# Designing a nanobody against a TonB-dependent receptor

The target is a TonB-dependent receptor from Pasteurellaceae, possibly a single domain of it.

Target sequence: MKKILLLASFSVFSASAMAEDFHQNCVDYFKAIEESKDMPAESKKMMLDTIKPQFAALPKEAQAEACKQALADLKESAKEE

Starting nanobody (VHH), numbered sequentially along the chain: QVQLQESGGGLVQAGGSLRLSCAASGSVLSDNMRTWYRQAPGKQREWVATMFIMGYKTYASSVEGRFTLSRDNAKNTVYLQMNSLKPEDTAVYYCNLRQGSTQYWGQGTQVTVSS

Folding the sequences together gives this model.
């Protein structure tokens, strides 16, 4: 049943993640999280799993602006060393 | 089911302020995402601001520094404080609530900024 959903119906798995590429600003933001040395790998994974669906729900123009802001905020936090 | 009610719109002079409310009622989950959109006559709907599930807030560049999101969890209400309003902010403002794979829309509230 779950395997068949990829081809015959509105598959929640494939339609949200693979068919709708993120705006490049979001790709950059997610990569910056993955490369951060401030968090354990498990914490990065949990954060990414939580935020990716939320950003995917936004139109591409909104992704561009929201992820640009998010990346800038992430970089500002890293400067507080 | 979830119902959204926007309020707080109206007529204001440029430089003025308004606070919009998006009150959610019904089967509202604690993990929900609230987004404000706006649509001016003859234009496509435009993203304004999002409050993410964990409370992170983002804003369109055209409103950043002037608009602020906040929420009152006891009332299931998200607010959009709009300061230093400009004529180009004139639009119908719509609230969207997303929880899980389901989304809900309010009917909108009119904001008119006179010069």
């Amino acid at each position: 049943m779950k395997k068949i959903l990829l081809l015959a119906s509105f598959s929640v798995f494939s339609a949200s993640a693979m068919a709708e590429d993120f705006h490049q600003n979001c790709v950059d933001y997610f990569k910056a999280i993955e490369e951060s040395k401030d968090m354990p790998a498990e914490s990065k994974k949990m954060m990414l799993d939580t935020i990716k669906p939320q950003f995917a729900a936004l139109p591409k123009e909104a992704q561009a602006e929201a992820c640009k802001q998010a990346l800038a905020d992430l970089k500002e936090s890293a400067k507080e060393e | 089911q979830v119902q959204l009610q926007e309020s707080g719109g109206g007529l204001v002079q440029a430089g003025g302020s308004l606070r919009l409310s998006c009150a959610a009622s019904g089967s509202v989950l604690s993990d929900n995402m609230r987004t404000w959109y706006r649509q001016a006559p003859g234009k496509q709907r435009e993203w304004v601001a999002t409050m993410f599930i964990m409370g992170y807030k983002t804003y369109a560049s055209s409103v950043e520094g002037r608009f602020t999101l906040s929420r009152d969890n006891a009332k299931n209400t998200v607010y959009l404080q709009m300061n230093s309003l400009k004529p180009e902010d004139t639009a119908v403002y719509y609230c969207n609530l997303r929880q899980g794979s389901t989304q809900y829309w309010g009917q909108g509230t009119q904001v008119t900024v006179s010069s």

Every structure and outcome here is a computer prediction, and none has been measured.

## Design 1: F52M/Y59D

Does F52M/Y59D sacrifice binding strength? Yes, predicted strength falls far below that of the parent, the best design so far.

In the parent's CDR2 loop, F52 rests against target Q54 and F55, and the Y59 backbone hydrogen-bonds to target Q69. The variant has no reliable placement on the target. Losing either aromatic ring could be responsible, as could the added negative charge.

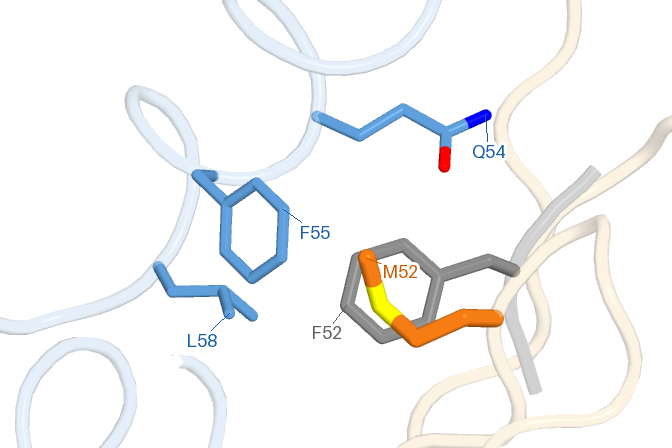
F52M beside target Q54, F55 and L58, with the old side chain gray, the new one orange and target residues blue. Only one of the repeated predictions is pictured each time, with dashes for its possible hydrogen bonds; the discussion ignores those that don't recur across predictions.

## Design 2: F52L

Does F52L reduce how well the binder holds onto the target? Yes, the modelled hold is greatly reduced.

Leucine keeps this CDR2 position hydrophobic, yet no dependable complex forms. Since this is the only change, it suggests that packing against target Q54 and F55 relies on the size and flat face of phenylalanine.

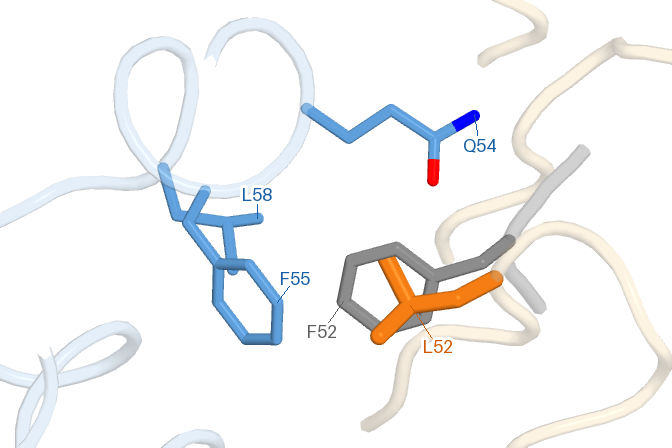
F52L with target Q54, F55 and L58.

## Design 3: F52W/Y56N

Does F52W/Y56N compromise binding relative to the parent? Yes, predicted binding is severely compromised.

The parent's Y56, also in CDR2, lies against target A70 and hydrogen-bonds to target D73. Asparagine may be too short to do the same, while tryptophan may crowd target Q54 and F55. Without a trustworthy bound structure, neither explanation can be checked.

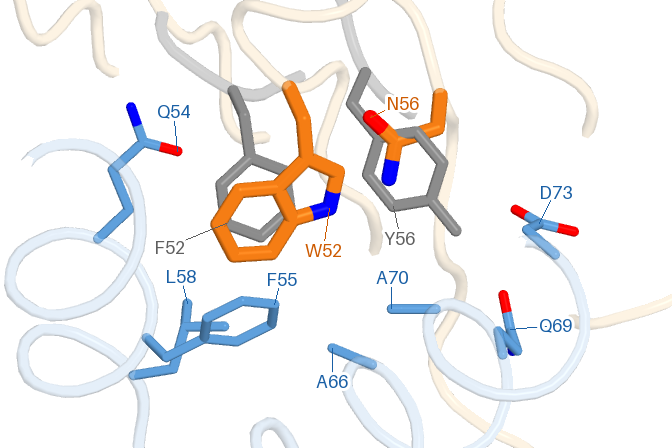
F52W/Y56N among target Q54, F55, A70 and D73.

## Design 4: I53L/Y56W

Is the I53L/Y56W variant a stronger or weaker binder than the parent? It is predicted to be much weaker.

I53 in CDR2 meets target Q54 through both packing and a backbone hydrogen bond. Leucine branches differently and might disturb the loop, and tryptophan lacks the hydroxyl that Y56 can offer target D73. The variant's position is too uncertain to assign new contacts.

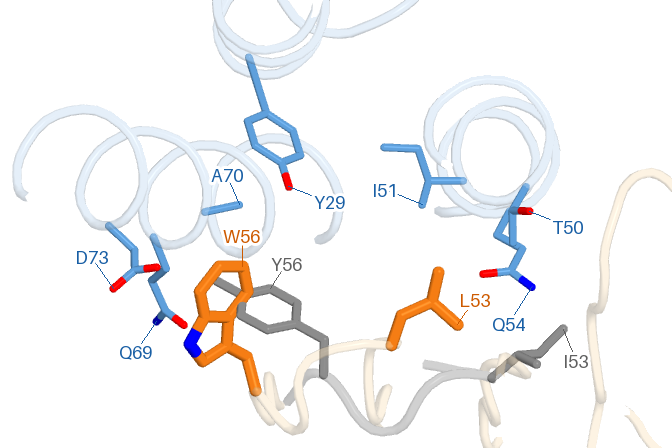
I53L/Y56W near target Q54, A70 and D73.

## Design 5: F52N

Is F52N a favourable change for binding the target? No, it is computed to be highly unfavourable.

A small polar amide replaces the ring that covers target Q54 and F55, and no convincing binding mode remains. Asparagine can hydrogen-bond to glutamine in principle, but that apparently cannot replace the nonpolar packing here.

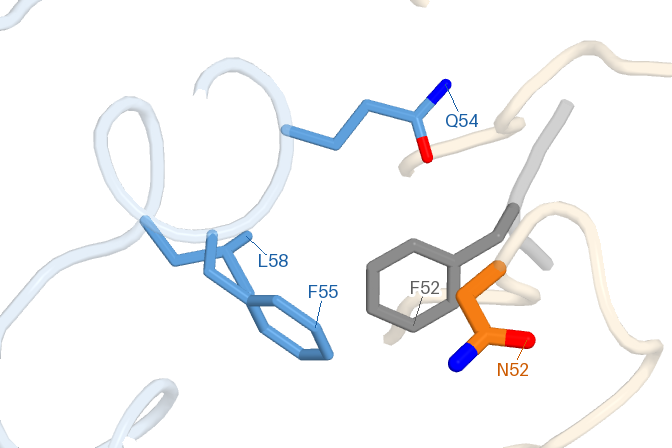
F52N next to target Q54, F55 and L58.

## Design 6: F52M/I53M/K57P

Can I order F52M/I53M/K57P without worrying about losing binding? No, binding is expected to drop sharply.

Flexible methionines replace the CDR2 side chains that rest on target Q54. Binder K57 only grazes target Q69, but proline restricts the backbone and could reshape the loop. The variant cannot be placed reliably, and any of these changes might contribute.

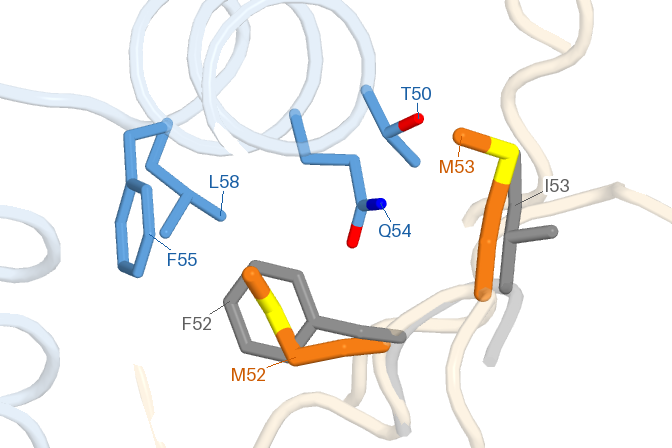
The F52M and I53M changes with target T50, Q54, F55 and L58.

## Design 7: Q103H

Does Q103H sacrifice binding strength? No, predicted strength improves, and this design becomes the parent.

Q103 in CDR3 has no consistent contact with the target, whereas histidine just brushes target A57. Its ring may offer the alanine a little more surface, but so faint a contact does not fully explain the gain.

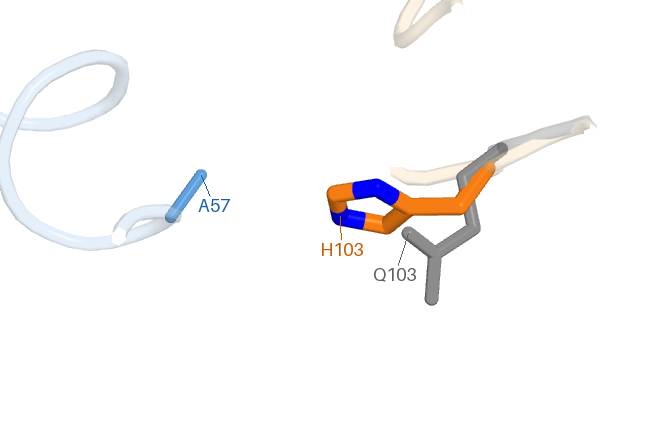
Q103H beside target A57.

## Design 8: F52Y/Y56D/Y59N

Does F52Y/Y56D/Y59N loosen the binder's hold on the target? Yes, the modelled hold is far looser.

In this parent, Y56 lies against target A70 and D73, hydrogen-bonding to D73 and the A70 backbone. Aspartate would bring a negative charge toward that acidic residue, a plausible source of repulsion. The binder also gains a hydroxyl at 52 and loses a ring at 59, and no credible complex emerges to separate these effects.

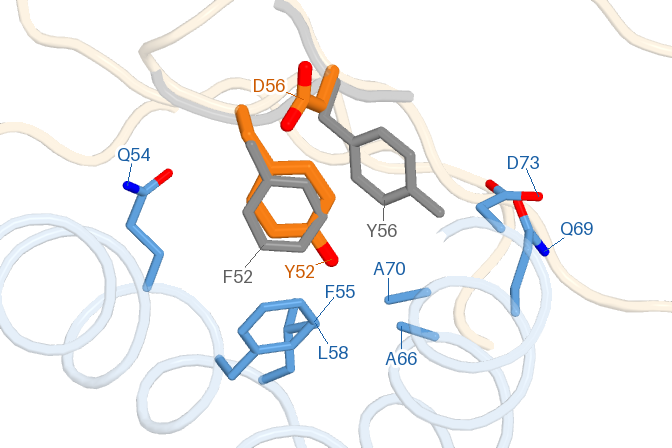
F52Y and Y56D, overlaid on the earlier design's pose, with target Q54, F55, A70 and D73.

## Design 9: Y56M/T58A/R98Y

Does Y56M/T58A/R98Y compromise binding relative to the parent? No, it is a predicted improvement, and all three changes are carried forward with Q103H.

M56 gives up the tyrosine's hydrogen bonds and settles against target F55 and A70. A58, also in CDR2, keeps the threonine's contact with target A66 but not with Q69. In CDR3, Y98 rests on target A57, where arginine reaches both P53 and A57.

Elsewhere, binder F52 gains target L58, and binder M54 gains target M47 and T50. A better nonpolar fit may outweigh the lost hydrogen bonds, although no single change can take the credit.

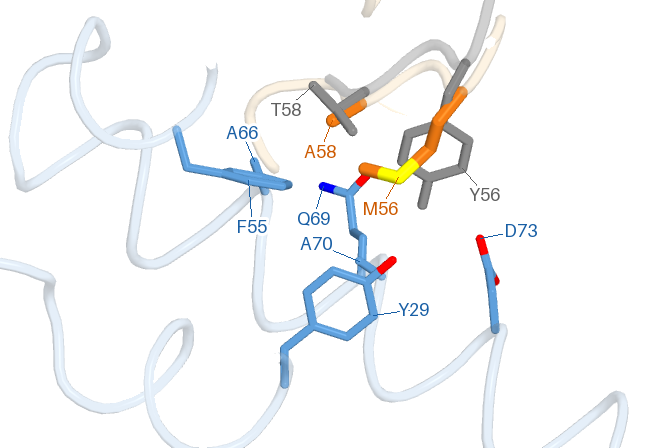
Y56M and T58A among target F55, A66, Q69, A70 and D73.

## Design 10: T35N/F52Y

Is the T35N/F52Y variant a stronger or weaker binder than the parent? It is predicted to be weaker.

Position 35 in CDR1 only skims target L58 with either side chain. Y52 keeps target F55 but trades Q54 and L58 for I51, and the binder shifts. Binder I53 leaves target Q54 for M47 and T50, binder M54 loses target M47, and the backbone of binder D31 now bonds to target Q54. Accommodating the new hydroxyl may drive this rearrangement, though T35N could contribute.

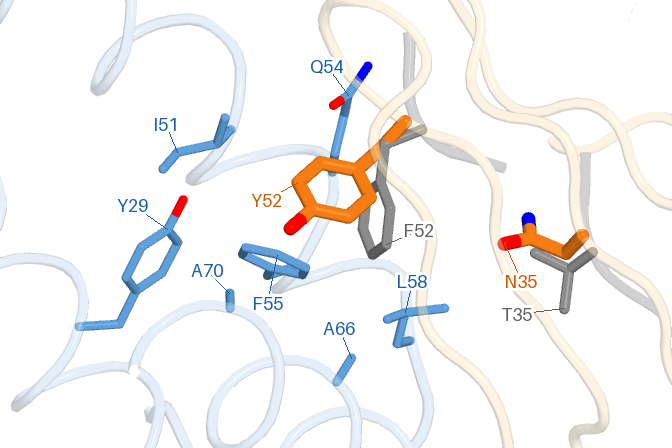
T35N/F52Y with target I51, Q54, F55 and L58.

## Design 11: F52L/M54V/H103L

Is F52L/M54V/H103L favourable for binding the target? No, it is computed to be very unfavourable.

L52 retains target F55 but loses Q54 and L58. The shorter V54 in CDR2 no longer reaches target M47 and T50, and L103 lets go of target A57. Framework S61 also loses its hydrogen bonds to target E65. New contacts from binder D31 to target Q54, and from binder Y98 to target P53 and Q54, apparently do not compensate.

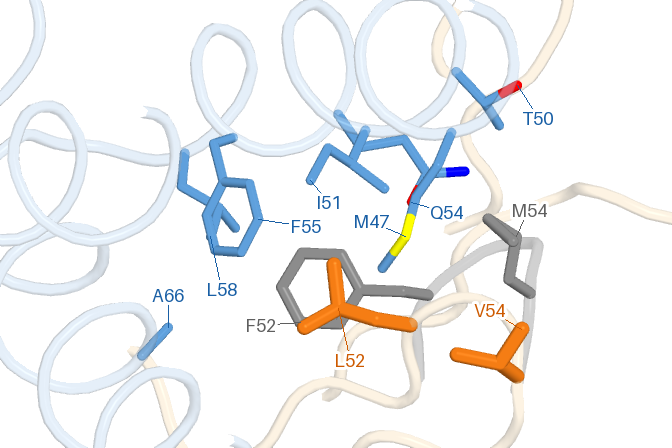
F52L and M54V near target M47, T50, Q54, F55 and L58.

## Design 12: T50V/F52L

Can I order T50V/F52L without worrying about losing binding? No, binding is expected to drop.

In the binder's CDR2, V50 presses on target L58, which threonine hardly reaches, but L52 again keeps only target F55. Binder Y59 loses its bond to target Q69, framework W47 exchanges target A66 for E61, and binder E64 approaches the like-charged target E65. These disturbances may outweigh the valine's added packing.

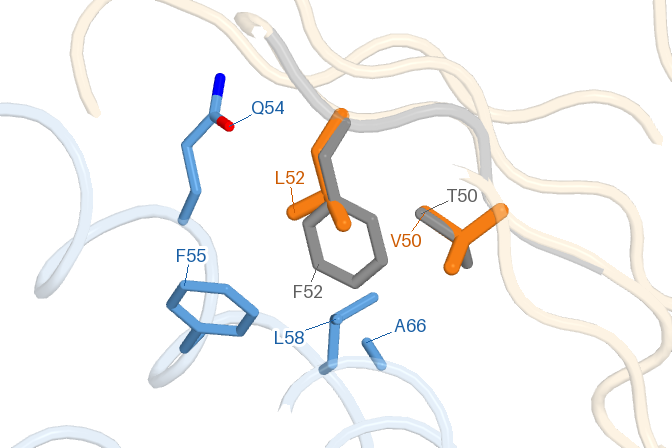
T50V/F52L with target Q54, F55, L58 and A66, the old binder overlaid on the new pose.

## Design 13: Y59F

Does Y59F sacrifice binding strength? No, predicted strength is about the same, and the parent is retained.

Binder position 59 hydrogen-bonds to target Q69 through its backbone, and phenylalanine preserves that bond. The tyrosine hydroxyl therefore seems dispensable.

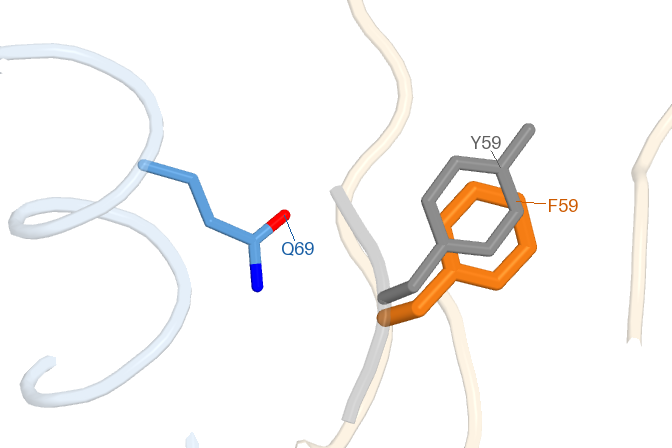
Y59F beside target Q69.

## Design 14: T35R/I53L

Does T35R/I53L reduce the binder's hold on the target? Yes, the modelled hold is drastically reduced.

Arginine puts a long, charged side chain where T35 lightly touches the hydrophobic target L58. Leucine might also unsettle the backbone bond between binder position 53 and target Q54. The complex is too uncertain to show which matters more.

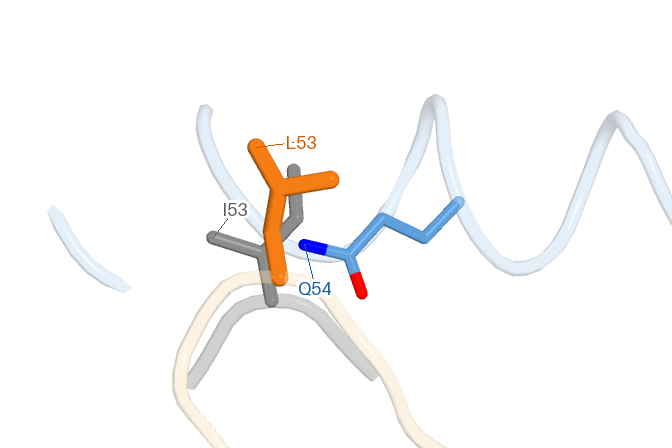
The I53L change next to target Q54.

## Design 15: K57I/A58I/Y59R

Does K57I/A58I/Y59R compromise binding relative to the parent? Yes, predicted binding suffers.

The larger I58 reaches target F55, Q69 and A70 as well as A66, while I57 merely grazes target D73. R59 loses the backbone bond to target Q69. Binder H103 gains a bond to the target A57 backbone, but binder F52, M54 and M56 lose target L58, M47 and A70, respectively. Extra bulk at 58 may gain its contacts by wedging its neighbours away.

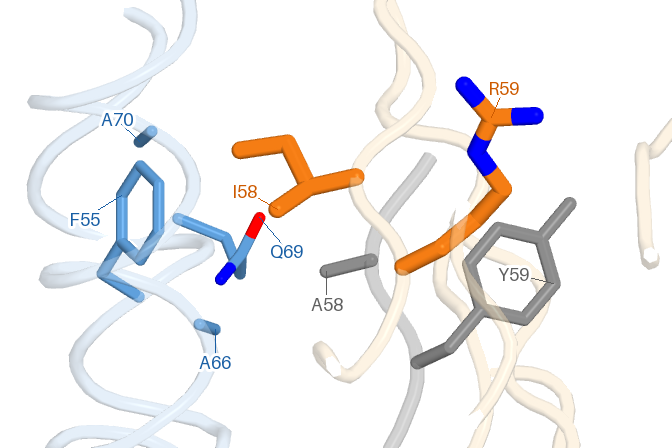
A58I and Y59R among target F55, A66, Q69 and A70.

## Design 16: F52G/I53L/Y98R

Is the F52G/I53L/Y98R variant a stronger or weaker binder than the parent? It is predicted to be far weaker.

Glycine removes the side chain that spans target Q54, F55 and L58, and it makes the loop more flexible. That could explain why no well-defined complex forms, though the leucine beside target Q54 and the restored arginine near target A57 may share the blame.

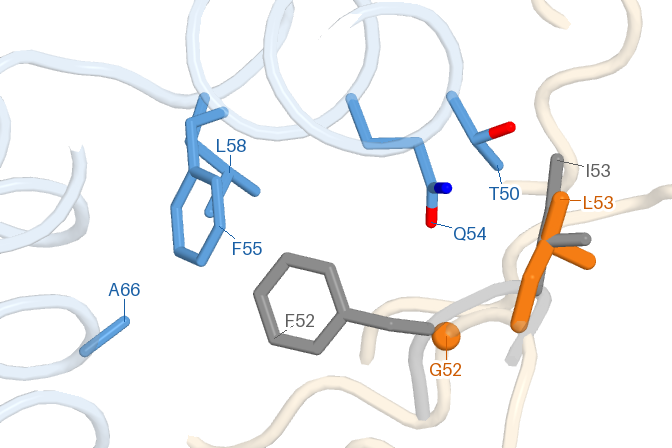
F52G and I53L, overlaid on the earlier design's pose, with target Q54, F55 and L58.

## Design 17: I53S/M56F

Is I53S/M56F favourable for binding the target? Yes, it is computed to be favourable, and both changes are kept.

S53 preserves the backbone bond to target Q54 and replaces isoleucine's packing with a side-chain hydrogen bond, a natural match for the glutamine amide. The backbone of binder D31 bonds to that glutamine too. F56 leaves target F55 and lies across Q69, A70 and D73, restoring a ring along this helix. Either change, or both, may supply the gain.

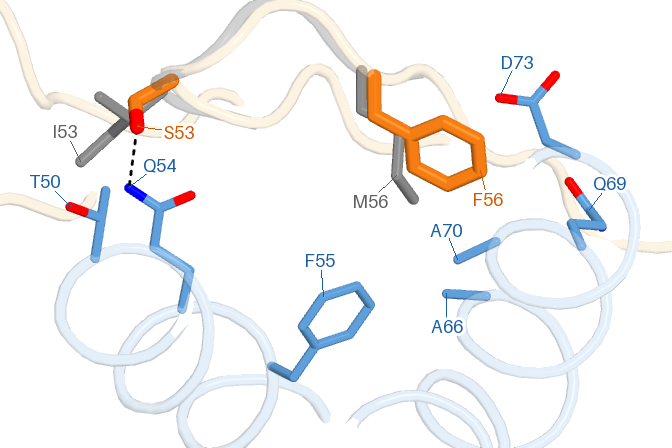
I53S/M56F with target Q54, F55, Q69, A70 and D73.

## The combined changes: I53S/Y56F/T58A/R98Y/Q103H

Design 17 is the best overall, with a confidently modelled interface and far better predicted binding than the starting nanobody.

Final sequence: QVQLQESGGGLVQAGGSLRLSCAASGSVLSDNMRTWYRQAPGKQREWVATMFSMGFKAYASSVEGRFTLSRDNAKNTVYLQMNSLKPEDTAVYYCNLYQGSTHYWGQGTQVTVSS

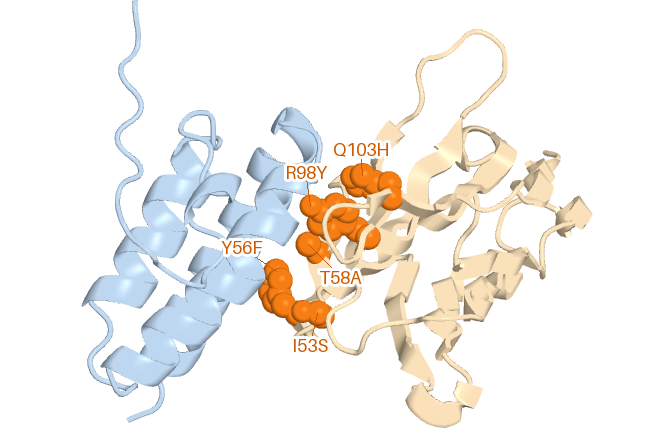
The whole final complex, with the target pale blue, the binder pale orange and side chains that differ from the start as orange spheres.

## What this target wants from a binder

The predictions favour an interface centred on CDR2, with phenylalanine at binder position 52 against target Q54, F55, L58 and A66. Every design that replaces it fares worse, and leucine and asparagine each do so alone.

Around that ring, the favoured combination has a small hydrogen-bonding serine at 53 for target Q54, a long nonpolar methionine at 54 for target M47 and T50, a hydrophobic ring at 56 over target A70, and a small alanine at 58 against target A66. Position 59 bonds through its backbone and accepts tyrosine or phenylalanine.

In CDR3, Y98 and H103 rest on target A57, and only the histidine's benefit is seen in isolation. Binder M33, Y37 and W47 add packing on target Q54 and L58, on P59, and on A62, E65 and A66, respectively, though none is varied.

The predictions argue most clearly against replacing F52. Combined changes also suggest, less firmly, avoiding leucine at 53, a shorter side chain at 54, asparagine or aspartate at 56, bulk at 58, non-aromatic polar residues at 59, and asparagine or arginine at 35.